Mutating a minibinder against competence protein ComA

The target is the bacterial competence protein ComA, possibly a single domain of it: MDRMIEKEIGKRLKERNLTIAIAESCTGGLIAHRITNVPGASRYFEMGIVTYSNRSKEKFLSVSHDTLVTKGAVSEDTARQMAEGIRKVAGVHIGLSVTGIAGPHGGSIEKPLGTVYIALSSQDGVFVRGFLFHGKRIEIKRQTSEEALKLVHDYLTGNL

The starting design is an 86-residue minibinder: RVYTDADILATIIMPSAADEDLTIAINLFPEGDSRAFIKDADGRVVSSFDAHYDNGRVTVSNADPRFADQVRDGARAIRKVMDGAQ

A model of the two together, with the target as the first chain:
């Protein structure tokens, strides 16, 4: 029970009366799924959104067209804007975002398969972490979800 | 209009406020159209209904009343960003 980070996050969010929303891309809803598995998550989890294209990131999360054209969907700036976008849309204290290349296609020399950016937006600013995960699509998605929840935990415990 | 999975622009996921054992998924389609699915812990669909966004309002069709307000509010919040961006 103590090994489920999403349970600990839920406890801390409730204690501090904070709310969270999540913008996913490469993870396909896995982070929201993990959070909704915790009973009572509706107390602090407003919503998750999974966007399937650059156009959807622009339209629903206010990611700038220029950022997508110049930096790409998998970039620090896109992750930052996705986190800020979902925080505003959902009207919550914490916006969390992930964007990356889970495969089997989409990698390049500059951004290989497993390239992922994770961002957290709050009143304290925006924090971004970049990763290069290894493994197949499912393994990259799992690692992304774990590091995304770890970023929330680090924020809540003052370790950012 | 008839939509397929390829037409899905985004999916909203929310825990059900009415029943903590259920999850709400809303598939957003072009032209303001959406379909909500209420799922149990095994991912089985136990209810589904349509929602339509037009000019700041969401209407639902054949909705289970336990979930209708939450679906309306979620879809409106996401769709309204598009209107404000113009």
């Amino acid at each position: 029970m103590d090994r489920m980070i999403e349970k600990e996050i839920g406890k801390r969010l409730k204690e501090r009366n904070l709310t969270i929303a999540i913008a996913e891309s490469c993870t396909g809803g896995l982070i929201a799924h993990r959070i909704t598995n915790v009973p009572g998550a509706s107390r602090y989890f407003e919503m998750g959104i999974v966007t399937y294209s650059n156009r959807s990131k622009e339209k629903f999360l206010s990611v700038s067209h220029d950022t997508l054209v110049t930096k790409g969907a998998v970039s620090e700036d896109t992750a930052r804007q996705m986190a800020e976008g979902i925080r505003k849309v959902a009207g919550v204290h914490i916006g969390l975002s992930v964007t990356g290349i889970a495969g089997p296609h989409g990698g390049s020399i500059e951004k290989p398969l497993g390239t992922v950016y994770i961002a957290l937006s709050s009143q304290d600013g925006v924090f971004v972490r970049g990763f290069l995960f290894h493994g197949k699509r499912i393994e990259i998605k799992r690692q992304t979800s774990e590091e995304a929840l770890k970023l929330v935990h680090d924020y809540l415990t003052g370790n950012l | 209009r008839v939509y397929t999975d390829a037409d899905i622009l985004a999916t909203i996921i929310m825990p059900s406020a009415a029943d903590e054992d259920l999850t709400i998924a809303i598939n957003l389609f072009p032209e303001g159209d959406s379909r909500a699915f209420i799922k149990d812990a095994d991912g089985r669909v136990v209810s589904s209904f349509d929602a339509h966004y037009d000019n700041g309002r969401v209407t639902v069709s054949n909705a289970d009343p336990r979930f209708a307000d939450q679906v309306r509010d979620g879809a409106r919040a996401i769709r309204k960003v598009m209107d404000g961006a113009q």

The site on ComA centers on a strand running from G48 to T51, with M47 and Y52 at its ends. On one side lie the helical residues S56, K59, F60, V89 and A90. On the other lie A32, T36 and a stretch from P39 to F45. All structures here are computed, and every statement about binding is a prediction drawn from them, not a measurement.

The binder's first strand pairs with the target's strand, with binder T11 and I13 making backbone hydrogen bonds to target V50 and G48. The binder's helix lies over the region around target F60. Each trial makes one mutation in the parent sequence, meaning the best design so far.

Trial 1. I78R changes an isoleucine in the binder's helix that packs against target M47, I49, F60 and V89. Next to the parent sequence, the variant is predicted to bind worse. The arginine only grazes F60, binder A10 loses target I49 and T51, and binder M82 loses target K59. A long, charged side chain probably cannot reproduce the fit of a compact, branched one on this nonpolar patch. I78 stays.

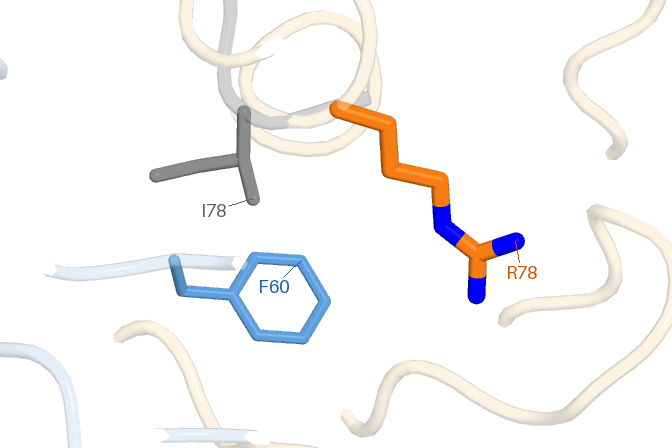
I78R near target F60, with the old binder laid onto the new pose; in the close-ups, the old side chain is gray, the new one orange and target residues blue. Each close-up shows one of several predicted models, with close polar atoms joined by dashes; the text follows the consensus of the predictions, so the two can differ.

Trial 2. I78L replaces the same isoleucine, on the same nonpolar patch, with its isomer. The predicted effect on binding is unfavorable. Of the isoleucine's partners, leucine keeps only F60. Binder V81 picks up target F60, but binder L9 loses it, and A10 again leaves target I49 and T51. Hydrophobicity alone seems insufficient here, and where the side chain branches probably matters too. I78 is retained.

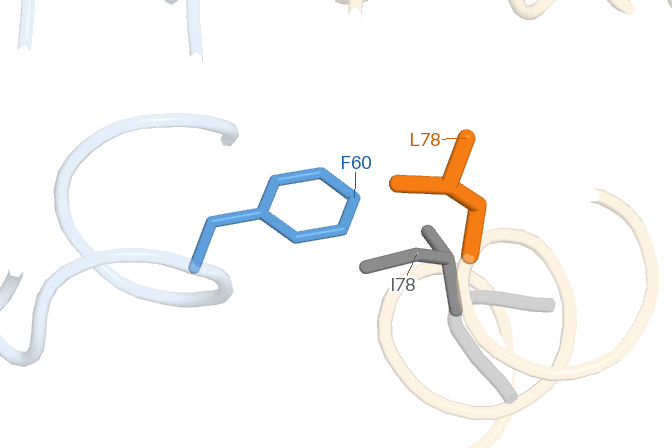
I78L beside target F60, with the old binder laid onto the new pose.

Trial 3. L28I alters a leucine on the binder's second strand that rests against target F60. Predicted binding stays about where it was. The isoleucine hardly reaches F60, while elsewhere binder I12 trades target M47 for I49 and binder T23 gains a hydrogen bond to target T36. Either the F60 contact contributes little or these shifts make up for it. The parent sequence is unchanged.

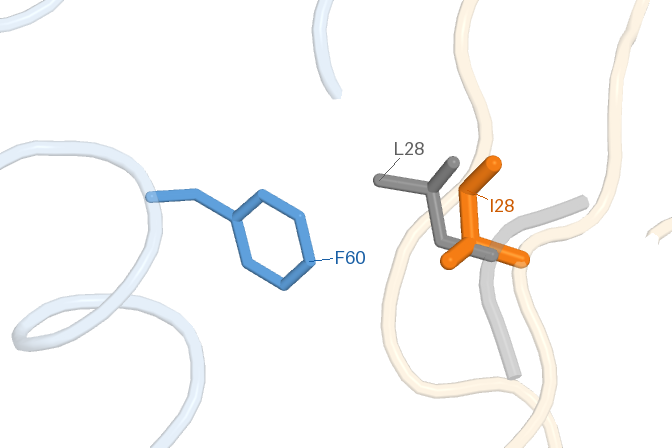
L28I and target F60.

Trial 4. L9E puts a negative charge on the binder's first strand, where leucine packs on target F60 and hydrogen-bonds through its backbone to target S56. With L9E in place, the binder is predicted to outbind the parent sequence. Glutamate keeps both interactions and adds a salt bridge to target K59. Its methylene groups can lie against a ring while its carboxylate reaches a lysine, which may help, though one comparison cannot show that the charge is needed. L9E is carried forward.

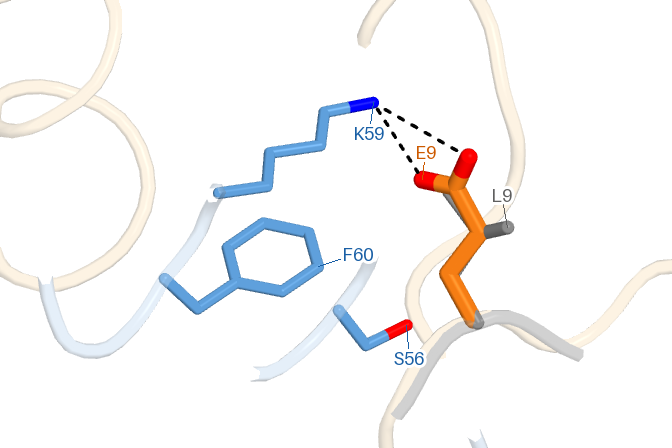
L9E with target S56, K59 and F60.

Trial 5. G84A adds a methyl group near the end of the binder's helix, where glycine has no lasting contact with the target. The variant binds better than the parent sequence in the prediction. A84 packs on target V89. Binder K80 also reaches V89, forms a salt bridge with target E46 and hydrogen-bonds to the backbone of target A90. Meanwhile binder A10 gives up target I49 and T51, and binder I78 gives up target M47. Alanine favors a helix more than glycine does, so the gain may reflect a steadier, slightly repositioned helix as well as the new packing. The parent sequence now carries L9E and G84A.

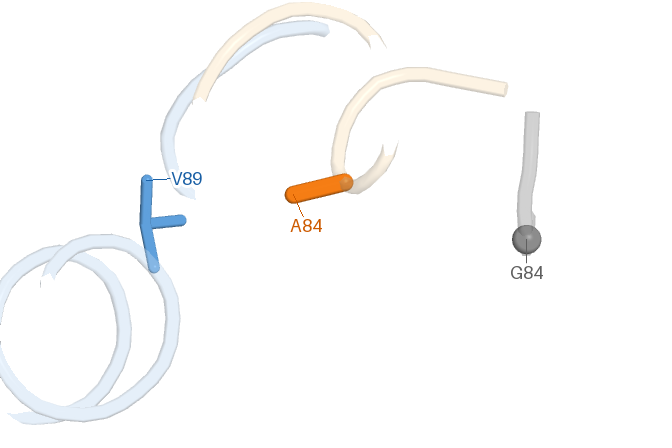
G84A beside target V89, with the old binder laid onto the new pose.

Trial 6. E20Q removes the charge from a binder loop residue that, in the current parent sequence, lies against target P39. The mutation has essentially no predicted effect. Glutamine keeps the P39 contact and hydrogen-bonds to the backbone of target G40. A bond at the edge of an interface may gain little, since water can satisfy the same groups. E20 stays.

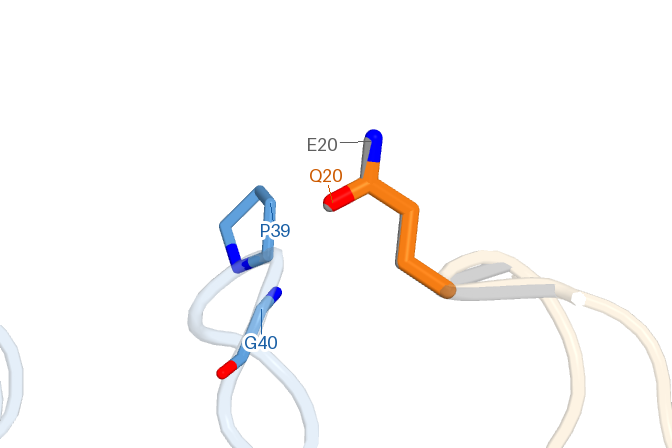
E20Q with target P39 and G40.

Trial 7. P15Q replaces a proline on the binder's first strand that packs against target T36, S42 and F45. Computed binding holds roughly steady. Glutamine hydrogen-bonds to the backbone of target T36, V38, A41 and S42 and packs on T36 and A41, but the F45 contact goes, and binder M14 loses target M47. The new bonds probably only repay the lost packing and the cost of stripping water from an amide. The mutation is not kept.

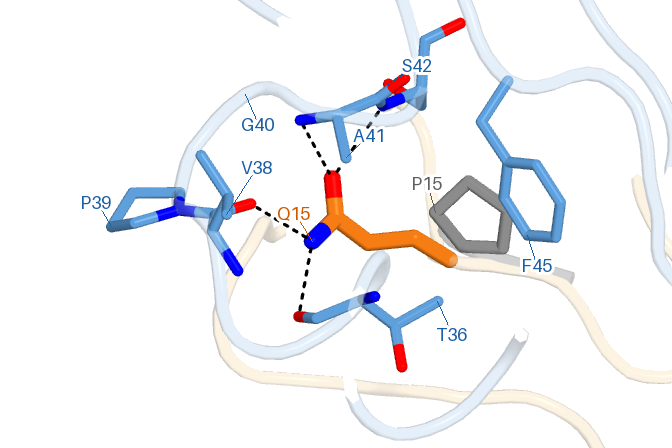
P15Q among target T36, V38, P39, G40, A41, S42 and F45.

Trial 8. I13M lengthens a binder strand residue that packs on target G29 and A32 and pairs with the backbone of target G48. With methionine in place, the binder is expected to roughly match the parent sequence. All of these contacts persist. Strand pairing uses main-chain atoms, and the small target residues nearby seem to leave room for different nonpolar shapes. I13 remains.

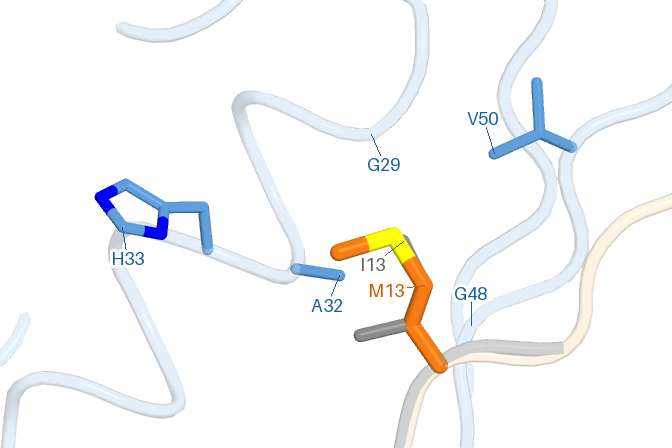
I13M with target G29, A32, H33, G48 and V50.

Trial 9. E9L restores the original leucine in place of the glutamate that touches target S56, K59 and F60. Compared with the parent sequence, the variant is predicted to bind about equally well. The K59 salt bridge disappears, while the backbone bond to S56 and the packing on F60 survive. This tempers trial 4: with A84 present, the salt bridge appears dispensable. The contacts do not explain why the two comparisons differ. E9 stays in the parent sequence.

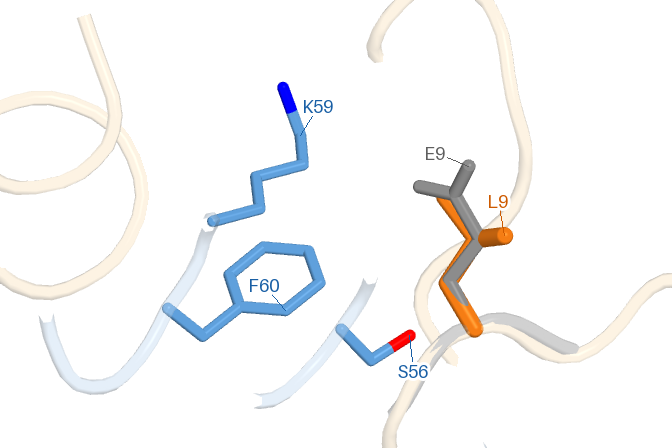
E9L with target S56, K59 and F60.

Trial 10. A77G removes a methyl group from the binder's helix that only brushes target M47. The predicted effect is about neutral. Glycine is just as marginal a partner for M47. Nearby, binder K80 shifts its packing from target V89 to M47 and binder V81 takes up V89, while binder M14 and P15 lose target M47 and T36, respectively. The methyl group probably adds little to the interface. A77 is kept.

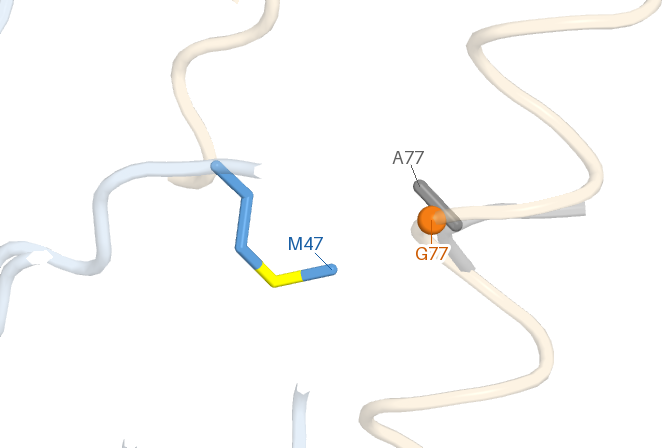
A77G near target M47.

Trial 11. I13V shortens the binder isoleucine that meets target G29 and A32 and pairs with G48. Modelled binding hardly moves. Valine loses G29 but keeps the A32 packing and the backbone bond. Taken with I13M, this suggests that those shared interactions matter more than side-chain length. The parent sequence keeps I13.

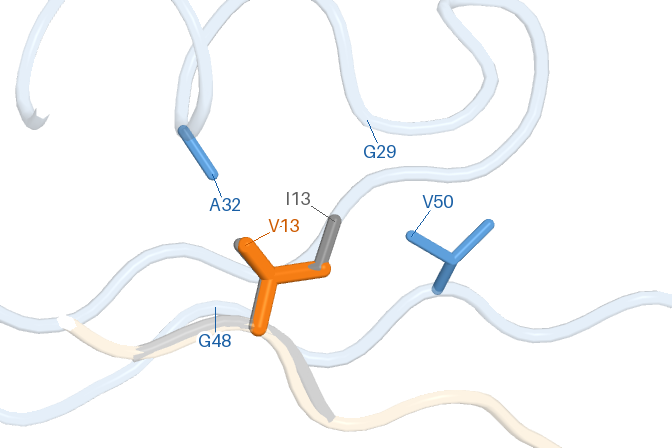
I13V with target G29, A32, G48 and V50.

Trial 12. A85S adds a hydroxyl to an alanine at the end of the binder's helix that packs on target K59 and F60. With A85S, the binder is predicted to underperform the parent sequence. Serine makes no persistent contact, binder K80 loses both the salt bridge to target E46 and its packing on V89, and binder T23 leaves target T36. Binder A10 and I78 recover the contacts they gave up in trial 5, so the pose seems to slip back toward the earlier one. Serine is more polar and a weaker helix former than alanine, and either property could unseat this end of the helix. A85 stays.

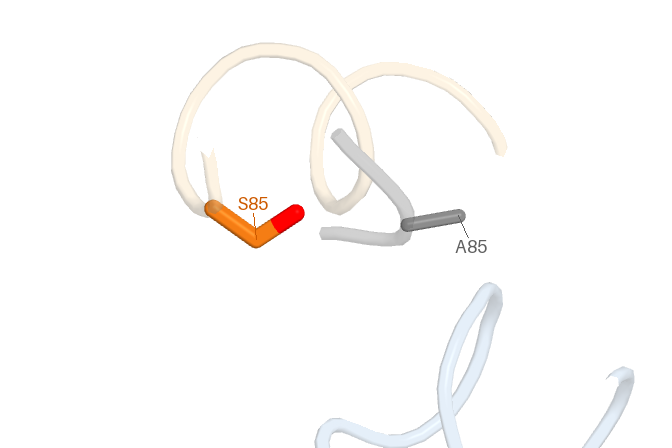
A85S, with the old binder laid onto the new pose and no target residue close enough to be drawn.

Trial 13. E20K reverses the charge of the binder loop residue resting on target P39. The variant and the parent sequence are predicted to bind about equally. Lysine packs on target P39 and G40, neither of which is charged. Since acidic, neutral and basic side chains fare alike, charge seems unimportant here. The mutation is set aside.

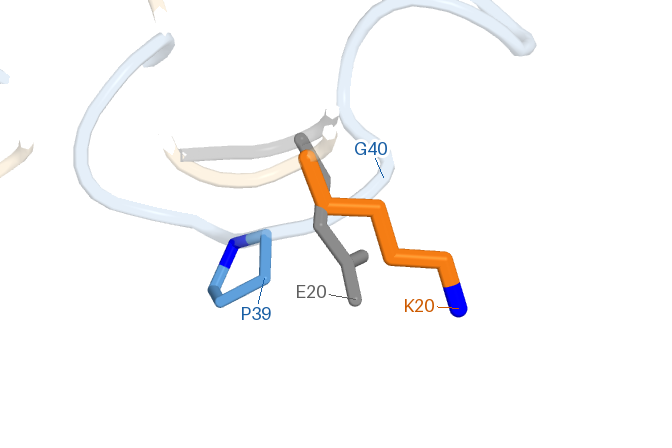
E20K with target P39 and G40.

Trial 14. L28R puts a charged side chain in place of the binder leucine that contacts target F60. No real effect on binding is predicted. Arginine, like isoleucine before it, only skims F60. Weakening this contact has now twice cost little, which suggests that it is peripheral. L28 remains.

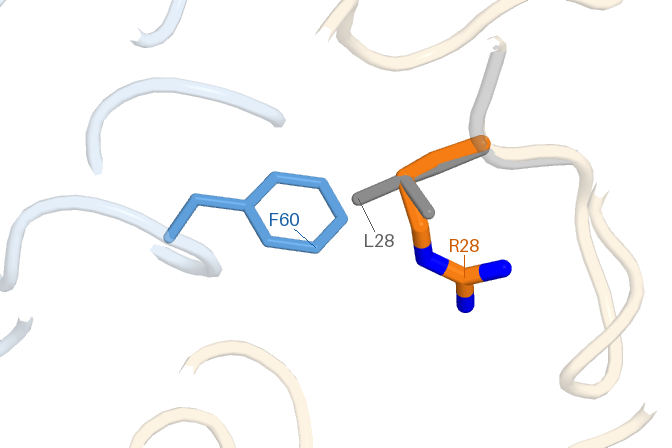
L28R and target F60.

Trial 15. T23S removes a methyl group from a threonine on the binder's second strand that packs on target T36. Predicted binding stays much the same. Serine has no stable contact with the target, so the threonine's packing is probably a minor contribution. T23 is retained.

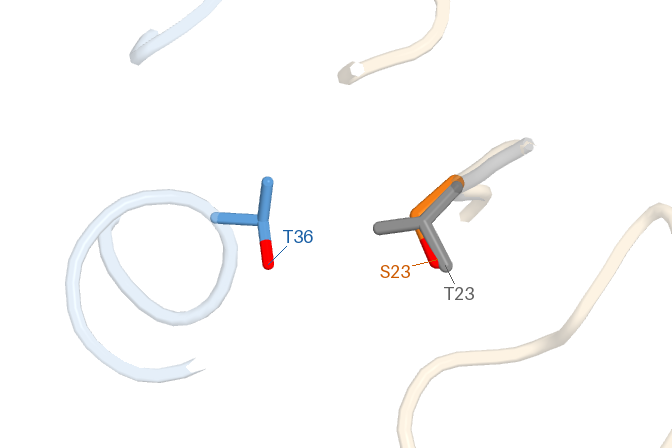
T23S and target T36.

The best design overall carries L9E and G84A, and is predicted to bind far better than the starting design, with a confidently modelled interface: RVYTDADIEATIIMPSAADEDLTIAINLFPEGDSRAFIKDADGRVVSSFDAHYDNGRVTVSNADPRFADQVRDGARAIRKVMDAAQ

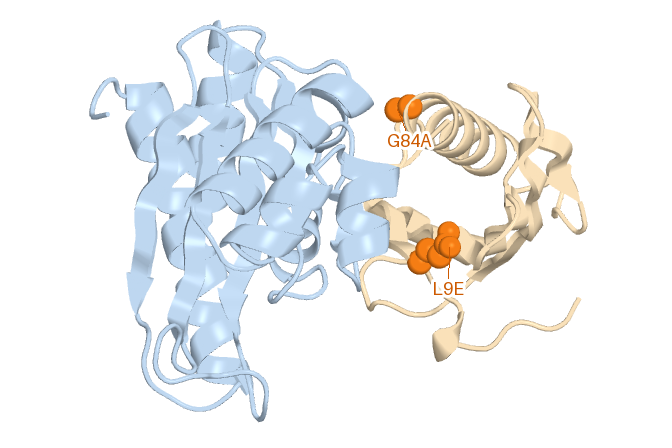
The whole final complex, with the target pale blue, the binder pale orange and the side chains that differ from the start as orange spheres.

Against ComA, the predictions favor a binder that pairs a strand with the target's strand and seats a helix beside it. Binder positions 9, 11 and 13 make the backbone bonds to target S56, V50 and G48, and T11 also engages target Y52. Position 13 accepts isoleucine, methionine or valine. Position 9 suits a side chain that can lie on target F60, with glutamate favored over leucine before G84A but about equal afterward.

On the helix, the predictions favor alanine at 84, against target V89, and at 85, against target K59 and F60. In the final model, binder V81 covers target M47, I49 and F60, while binder R76 and K80 form salt bridges with target E46, though none of these binder residues is tested by mutation. Isoleucine is preferred at 78 in the starting pose, even though it makes no steady target contact in the final one.

The substitutions to avoid are arginine or leucine at 78, serine at 85 and a return to glycine at 84. Binder positions 15, 20, 23, 28 and 77 tolerate the changes tried, and extra hydrogen bonds from 15 or 20 bring no predicted gain.